Student: What is the target, and where does the binder sit on it?

Tutor: It is the IIA component of a mannose/fructose/sorbose family PTS system from Bacillota, part of a phosphate relay for bacterial sugar uptake. The site comprises a loop, neighboring helical surfaces and a histidine on a strand.

Student: Here is the target sequence: MEKDLCIFVCTHGRFGEELIKSAEMIAGKSENVYSFSLLPGMPPEEYKEMMEAALQKEAGKKVLCLVDLFGGTPCTTCAILSQRYDMQVISGLNLAMYIEITSQKDHHSREELIDVGLSILQSSGKDVIKLLKNLS

And here is the starting minibinder, 83 residues long: ELSRAERQALRIAGQVIVLEAIAAGEEVDEIDDADSDDALDLDDPDDVEEHLKAVETYLKNNDDPYTEGAKELRERLKKALAR

Structure prediction before any mutation:
Amino acid sequence: MEKDLCIFVCTHGRFGEELIKSAEMIAGKSENVYSFSLLPGMPPEEYKEMMEAALQKEAGKKVLCLVDLFGGTPCTTCAILSQRYDMQVISGLNLAMYIEITSQKDHHSREELIDVGLSILQSSGKDVIKLLKNLS
Amino acid sequence: ELSRAERQALRIAGQVIVLEAIAAGEEVDEIDDADSDDALDLDDPDDVEEHLKAVETYLKNNDDPYTEGAKELRERLKKALAR
Repeated sequence: MEKDLCIFVCTHGRFGEELIKSAEMIAGKSENVYSFSLLPGMPPEEYKEMMEAALQKEAGKKVLCLVDLFGGTPCTTCAILSQRYDMQVISGLNLAMYIEITSQKDHHSREELIDVGLSILQSSGKDVIKLLKNLS
Repeated sequence: ELSRAERQALRIAGQVIVLEAIAAGEEVDEIDDADSDDALDLDDPDDVEEHLKAVETYLKNNDDPYTEGAKELRERLKKALAR
């Protein structure tokens, strides 16, 4: 069981910080969640150092990184750090993915959470007005 | 000047390069700025060849909305090598 699993929310700008606040409105506060914002003008090495400091404080714990854009600096940084820390990384972060992962993390393995997160990402987008027209 | 589609393909290529290096057992410490136009030096043939290989790897294994930008970047990289 992944009760001590750390969730790293890694994003361009403060997107991840605000996403967490939005999720708290809906699902309440989650434990062991940390955000790392790549700010305008921040050198990638500074971003990596900020994350590595947190990884050292959480030594020995597994990490699941939720990153915004595949191949962006947050994504690449997590991949590089995974060489030295027990980290897995998924991209395409949205509110539905975050809520589902954090709501289930105490009762599922990191691998199961990855599958859930990617599945929710595929299904959470709906053409809402088209659905309305189909019901009338 | 890279299009938005080519910029995303460049990010993808950079990620493929890093993942392949890690899988090969190489120690990767340097972070290129994946979000900068400086991530690719079109005047450096080794850099162009490395990115071309990564783009072709992605295209071989994927058929998704990103593949159009990857094909555009591939053609730009091929032209850079021909110079």

How do they meet?

Tutor: All structures here are predicted, and every outcome comes from comparing computed interfaces, not from measurement. On the binder's first helix, Gln8, Arg11, Ile12 and Gln15 lie along the target's Leu69, Phe70 and Gly71, while Ile22 reaches Gln83. In the following binder loop, Val28 and Ile31 meet target Ile80, Asp29 engages Lys48 and Arg84, and Asp35 hydrogen-bonds to His12 and Thr73. This design is our first baseline, the best so far against which a trial is compared.

Student: The first trial changes the binder by Val28→Ser + Ala34→Tyr + Asp35→Asn. What happens?

Tutor: Predicted binding is far weaker, and the variant cannot be placed reliably. Originally these loop residues meet target Ile80, Gly72 and His12, respectively. Serine offers less nonpolar surface, tyrosine needs more room and asparagine removes a charge, so any of them could contribute.

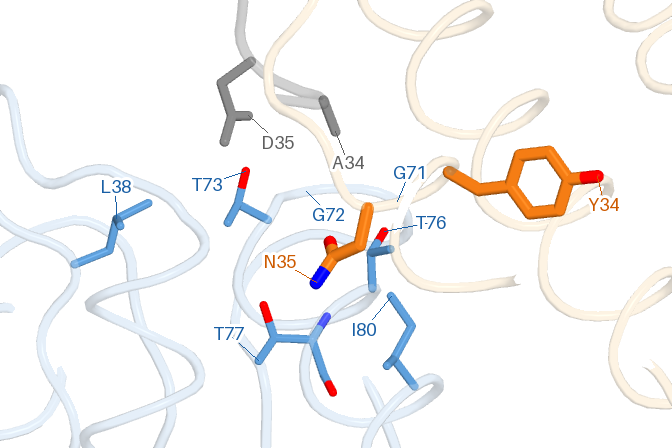
Asp35→Asn and Ala34→Tyr overlaid on the earlier pose near target Gly72 and Thr73, with old side chains gray, new ones orange and target residues blue. Here and below, any dashes link polar atoms that lie close in one sampled model; the discussion ignores those that don't recur across predictions.

Student: What about Ala9→Gly + Gln15→Leu + Tyr66→Phe?

Tutor: This is superior by the score and becomes the baseline. In the first helix, Leu15 gives up glutamine's hydrogen bond to target Thr76, keeps Phe70 and Gly71, and adds Cys75. Binder Phe66 in the third helix and Tyr58 in the second now also meet target Phe70, although binder Gln8 loses its contacts. Position 9 has no lasting contact either way. A more hydrophobic enclosure of Phe70 plausibly helps, but no substitution is isolated here.

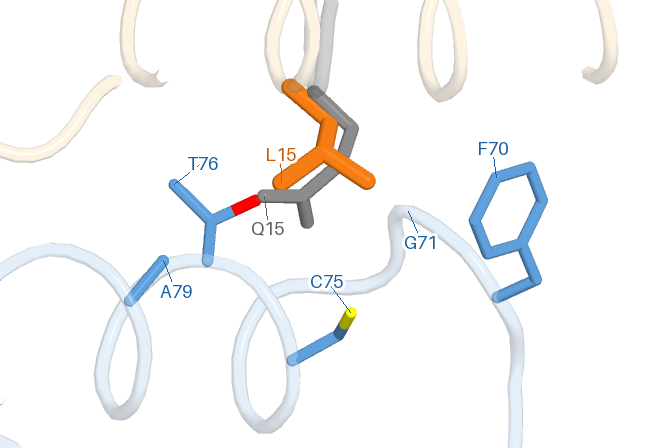
Gln15→Leu beside target Phe70, Gly71, Cys75 and Thr76.

Student: How does Lys71→Glu + Glu72→Arg fare?

Tutor: Predicted binding is essentially unchanged, so the baseline stays. Both charge reversals lie in the third helix, and neither position engages the target before or after.

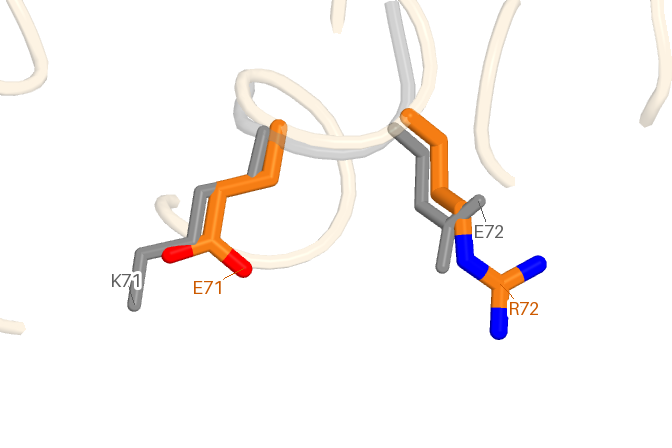
Lys71→Glu and Glu72→Arg, with no target residue close enough to draw.

Student: And Arg11→Ser + Glu27→Tyr + Val28→Leu?

Tutor: The calculation strongly disfavors it and yields no trustworthy arrangement. In the baseline, Arg11 rests against target Leu69 and Gly71, Glu27 skims Gln83 and Arg84, and Val28 sits against Ile80. Serine may be too short to replace arginine, or the larger loop residues may fit poorly.

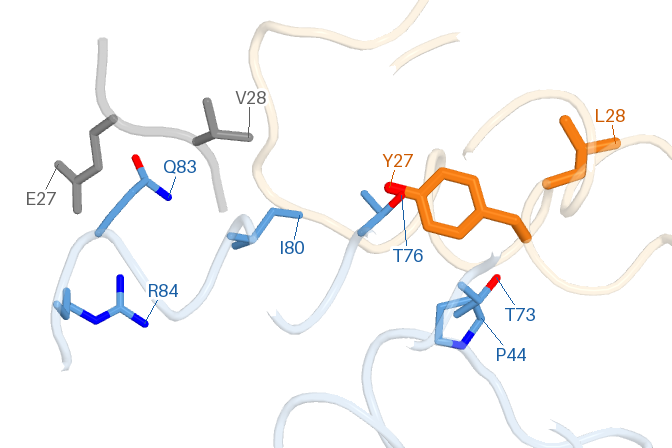
Glu27→Tyr and Val28→Leu overlaid on the earlier pose near target Ile80, Gln83 and Arg84.

Student: What comes of Leu19→Phe + Ile31→Met + Asp33→Pro?

Tutor: It is expected to reduce affinity greatly. Met31 keeps target Pro44, Thr77 and Ile80 but exchanges Lys48 for Thr76. Position 19 still grazes target Ala79, and position 33 still meets Pro44. Such modest shifts do not explain so large a drop, though flexible methionine or restrictive proline might unsettle the loop.

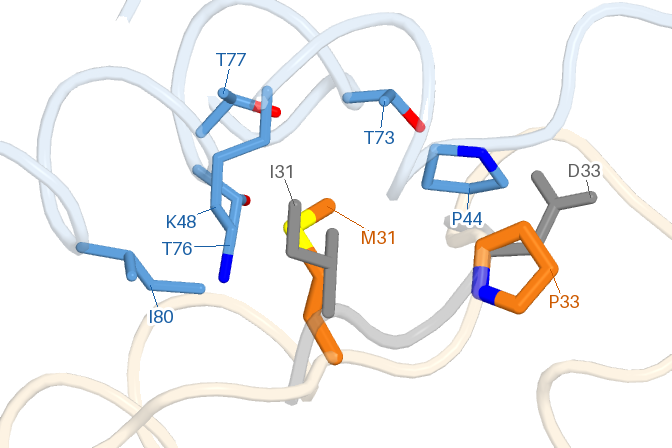
Ile31→Met and Asp33→Pro beside target Pro44, Lys48, Thr76 and Ile80.

Student: What does Ala24→Ser + Asp29→Leu + Glu49→Arg do?

Tutor: It is far inferior by the score, with no dependable placement. Binder positions 24 and 49 have no regular target partner in the baseline, whereas Asp29 bonds to target Lys48 through its backbone and forms a salt bridge with Arg84. Putting leucine beside those positive charges is the likeliest cause, though it is not tested alone.

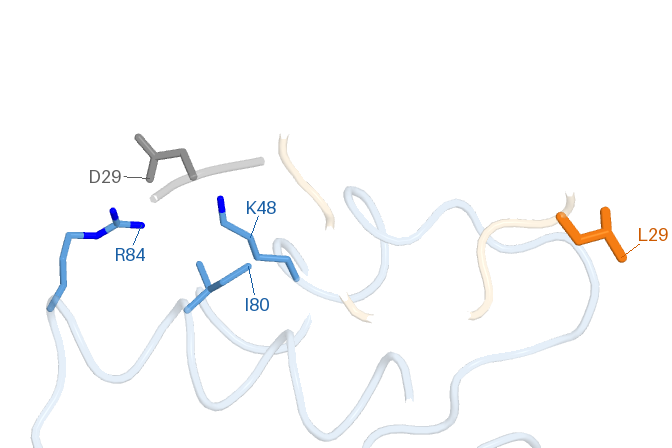
Asp29→Leu overlaid on the earlier pose near target Lys48, Ile80 and Arg84.

Student: How about Leu15→Arg + Asp32→Ala?

Tutor: Predicted binding is much weaker, and the binder's position becomes uncertain. Leu15 lies against target Phe70, Gly71 and Cys75, a largely nonpolar patch that probably accommodates a long, charged arginine poorly. Asp32 has no persistent contact, but replacing it could affect the binder loop's shape.

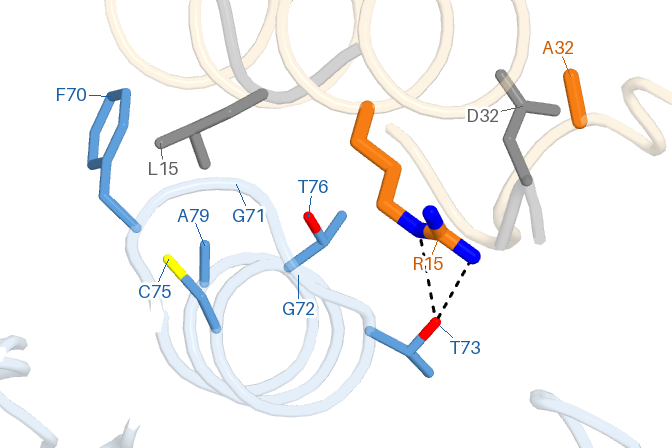
Leu15→Arg and Asp32→Ala near target Phe70, Gly71, Cys75 and Thr76.

Student: And Ile17→Asn + Ile31→Val?

Tutor: The score is about level, and neither is carried forward. Valine, a carbon shorter than isoleucine but likewise beta-branched, loses target Thr77 while retaining Pro44, Lys48 and Ile80. That suggests the Thr77 contact is dispensable. Binder position 17 stays out of the interface.

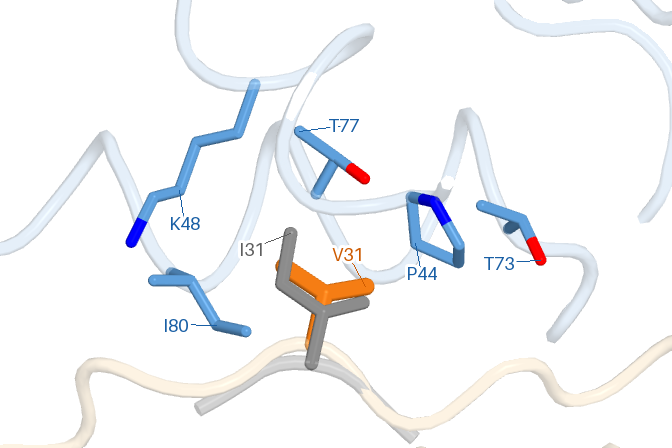
Ile31→Val among target Pro44, Lys48, Thr77 and Ile80.

Student: What follows from Lys60→Ala + Leu73→Phe?

Tutor: No real change in affinity is expected, and the baseline holds. These positions, in the binder's second and third helices, have no sustained target contact with either side chain.

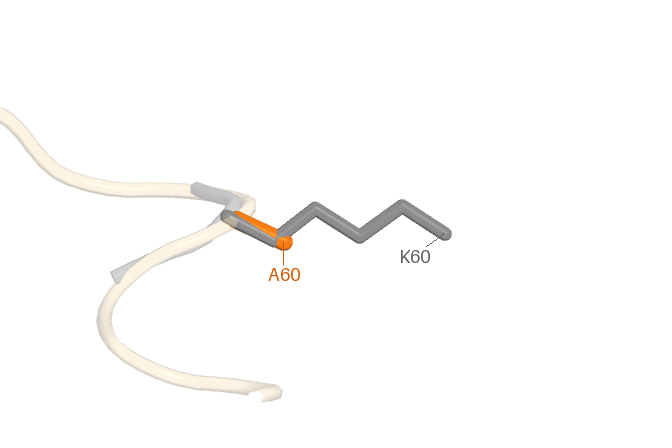
Lys60→Ala, with no target residue near enough to show.

Student: What about Glu20→Asp + Phe66→Tyr?

Tutor: The calculation rates it about the same, so the baseline remains. Position 20 is off the interface, and Tyr66 meets target Phe70 as phenylalanine does. Since restoring tyrosine costs nothing evident, the earlier gain more probably comes from Leu15, although Gly9 is not excluded.

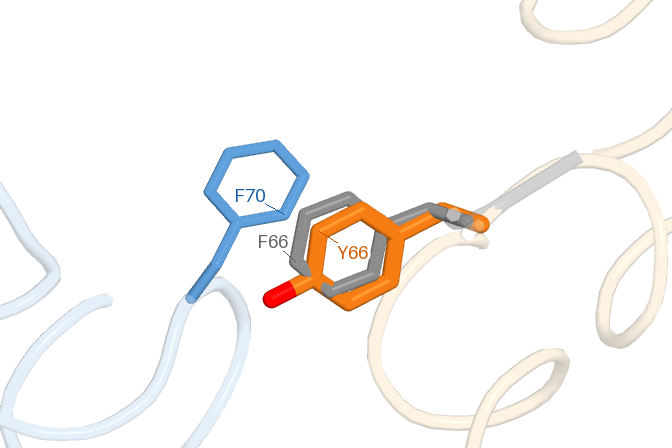
Phe66→Tyr beside target Phe70.

Student: How does Val28→Thr + Asp33→Met + Asp35→Tyr turn out?

Tutor: It is heavily disfavored by the calculation. Thr28 keeps target Ile80 and a hydrogen bond to Gln83 while adding Arg84, and Met33 spreads from Pro44 to Glu45, Lys48 and Ile80. However, Tyr35 loses aspartate's hydrogen bonds to target His12 and Thr73. Binder Asp29 also releases target Lys48, and Ile31 leaves both Pro44 and Lys48. The loop seems to shift, and its new contacts apparently cannot compensate.

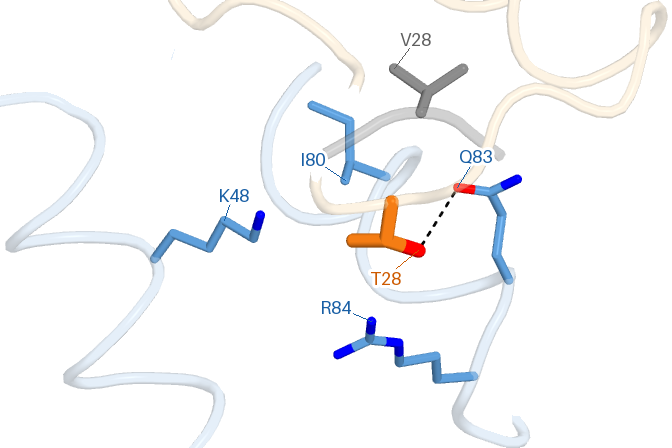
Val28→Thr near target Ile80, Gln83 and Arg84.

Student: And Arg11→His + Asp35→Trp?

Tutor: Predicted binding is weaker. Where arginine lies against target Leu69 and Gly71, histidine only brushes Gly71 and Gly72. Bulky Trp35 gives up the bonds to target His12 and Thr73 and finds no stable partner. Either loss could be responsible.

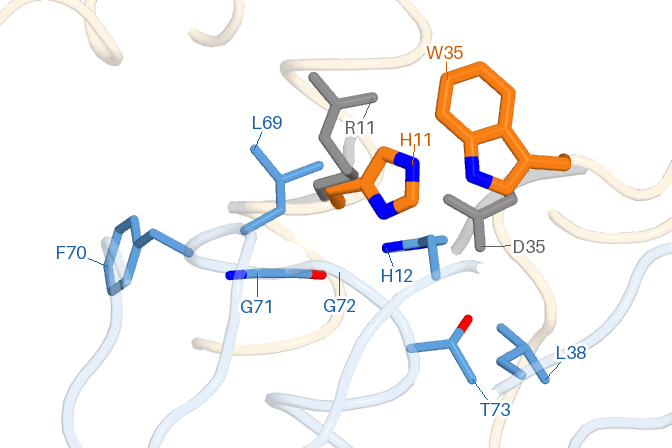
Asp35→Trp and Arg11→His near target His12, Leu69, Gly71 and Thr73.

Student: What is the effect of Glu30→Pro + Ile31→Phe?

Tutor: The pair is inferior by the score. Position 30 trades a glancing touch of target Ile80 for contact with Glu45. Phe31 keeps Pro44 and Ile80 but swaps Lys48 and Thr77 for Thr76, and binder Asp29 loses its backbone bond to target Lys48. The aromatic ring or the proline may push this stretch out of register.

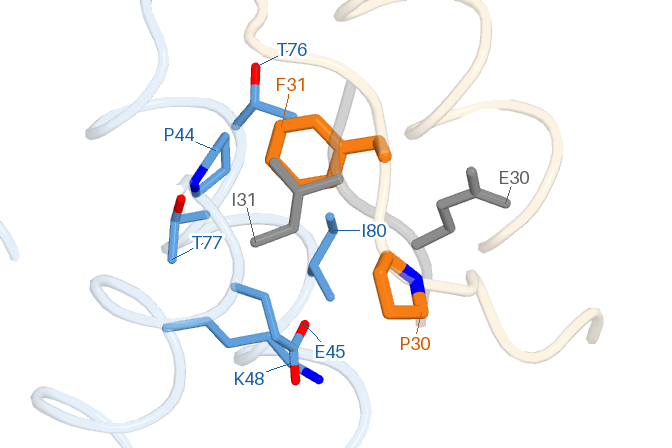
Ile31→Phe and Glu30→Pro beside target Pro44, Glu45, Lys48 and Ile80.

Student: How about Glu27→Asp + Asp29→Asn + Glu30→Trp?

Tutor: Expected affinity hardly moves, and the baseline stands. Asn29 preserves the backbone bond to target Lys48 and hydrogen-bonds to Arg84, while Asp27 takes over the salt bridge. Trp30 remains marginal to Ile80. Binder Val18 gains target Ile80, and Ile31 exchanges Lys48 for Thr76. A charge at position 29 thus seems optional, at least when a neighbor supplies one.

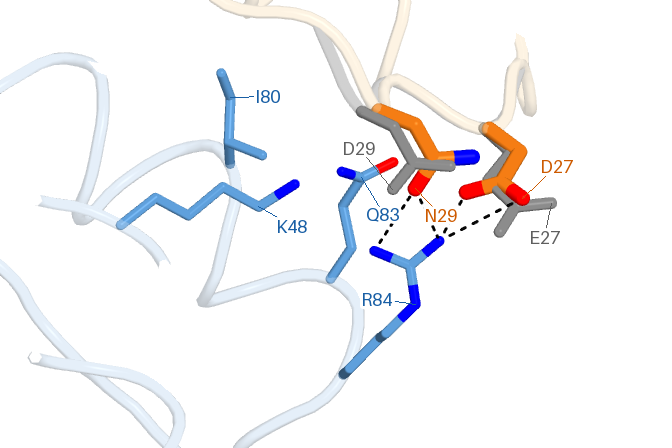
Asp29→Asn and Glu27→Asp near target Lys48, Gln83 and Arg84.

Student: What happens with Ile31→Val + Asp32→Pro?

Tutor: This is expected to enhance affinity, and both substitutions enter the baseline. Val31 again keeps target Pro44, Lys48 and Ile80, and Pro32 settles against Thr76, where aspartate has no lasting contact. Binder Leu15 also gains Thr76 and Val18 gains Ile80, although Asp35 loses its hydrogen bonds to His12 and Thr73. Because the earlier trial containing Val31 is neutral, proline is the likelier contributor, perhaps by stiffening the loop and adding nonpolar surface.

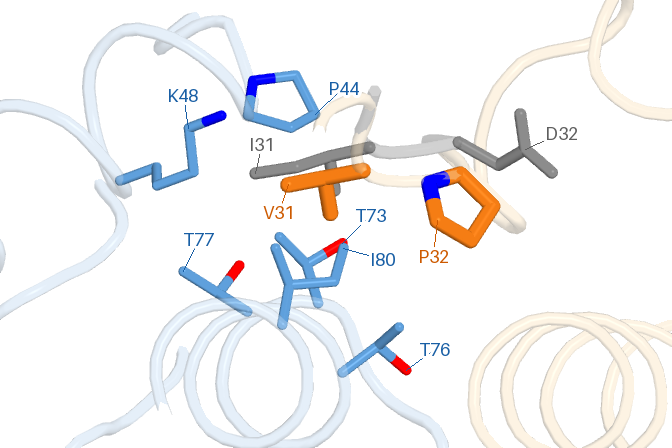
Ile31→Val and Asp32→Pro beside target Pro44, Lys48, Thr76 and Ile80.

Student: And Pro32→Phe + Leu40→Ile?

Tutor: The calculation disfavors it. Phe32 only skims target Thr73 and Thr76, and the contacts just gained by binder Leu15 and Val18 disappear, though Asp33 finds a hydrogen bond to Thr73. Loop position 40 stays off the target. This suggests that proline's shape matters more than hydrophobicity alone.

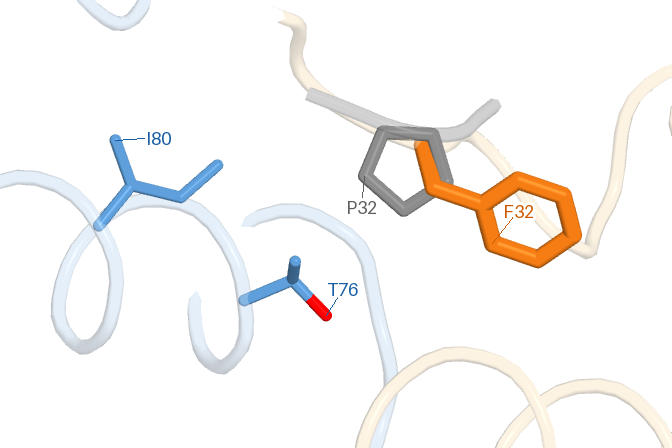
Pro32→Phe near target Thr76 and Ile80.

Student: What does Ile17→Tyr + Ala70→Val give?

Tutor: Predicted binding is comparable, so neither is kept. Both side chains grow, in the binder's first and third helices, without establishing contact with the target.

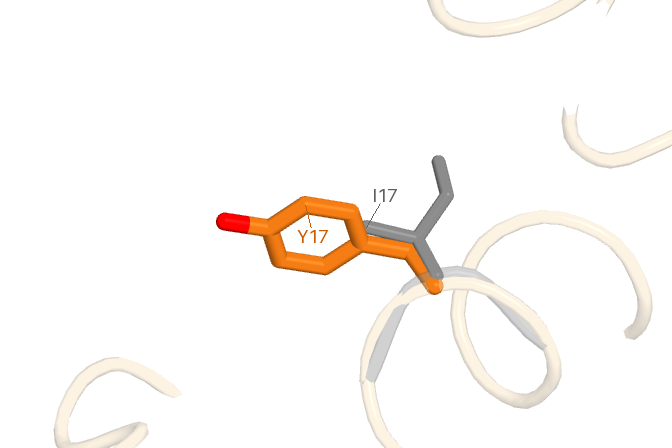
Ile17→Tyr, with no target residue within drawing range.

Student: How does Arg11→Asn + Leu15→His + Ile22→Gln fare?

Tutor: It is expected to reduce affinity sharply. Asn11 loses target Leu69 and scarcely reaches Gly71. His15 retains Phe70, Gly71 and Cys75 and hydrogen-bonds to Thr76, while Gln22 keeps Gln83 and bonds to the backbone of Ala79. Binder Glu27 even gains a salt bridge with target Arg84. Polar groups must shed water to form such bonds, so these may not repay the loss of nonpolar packing along the first helix.

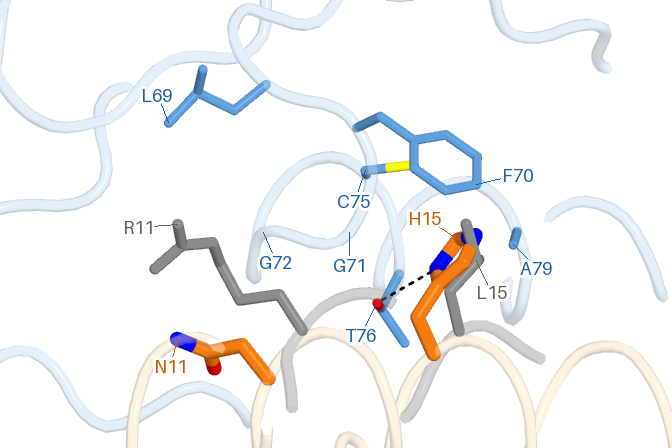
Leu15→His and Arg11→Asn near target Leu69, Phe70, Gly71 and Thr76.

Student: What about Ile12→Val + Glu50→Ala + Ala70→Val?

Tutor: It is roughly equal by the score and is not adopted. The smaller Val12 still reaches target Phe70, and binder positions 50 and 70 remain outside the interface. Binder Val31, Ala34 and Asp35 pick up contacts with target Glu45, Gly72 and His12, respectively, without evident benefit.

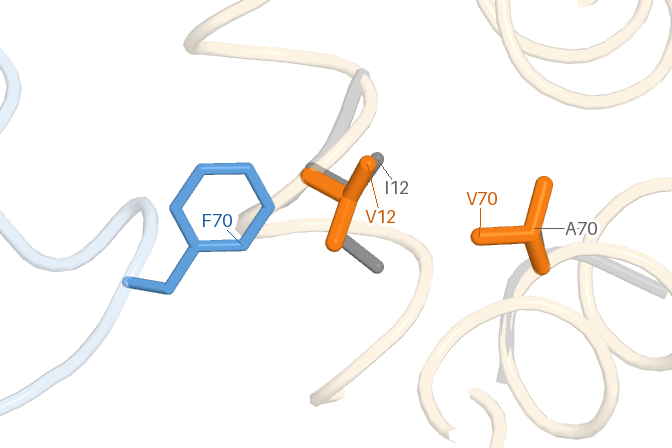
Ile12→Val and Ala70→Val, shown with target Phe70.

Student: Which design is best overall?

Tutor: The one carrying Ala9→Gly + Gln15→Leu + Ile31→Val + Asp32→Pro + Tyr66→Phe. Its predicted binding is far stronger than the starting design's, and its interface is modelled with confidence.

Its sequence is: ELSRAERQGLRIAGLVIVLEAIAAGEEVDEVPDADSDDALDLDDPDDVEEHLKAVETYLKNNDDPFTEGAKELRERLKKALAR

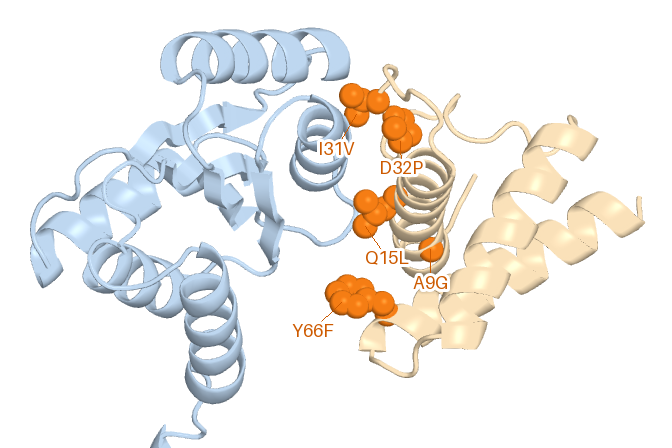
The whole final complex, with the target pale blue, the binder pale orange and side chains that differ from the start as orange spheres.

Student: So what does this target want from a binder?

Tutor: The predictions favor nonpolar cover from target Phe70 to Ile80. On the binder's first helix, that means leucine at 15, isoleucine or valine at 12, Val18 against target Thr76 and Ile80, and Ile22 against Gln83, with the long Arg11 lying along Leu69 and Gly71. Binder Tyr58 and either phenylalanine or tyrosine at 66 complete the enclosure of Phe70.

In the binder loop, they favor valine at 28, aspartate or a similar polar residue at 29 with its backbone bonded to target Lys48, a beta-branched hydrophobic residue at 31, and proline at 32.

They disfavor variants with arginine or histidine at 15, shorter residues at 11, leucine at 29, methionine at 31, or aromatics at 31, 32 or 35, though each warning rests on combined substitutions. Changes confined to positions away from the interface make little computed difference, and extra hydrogen bonds alone do not ensure stronger predicted binding.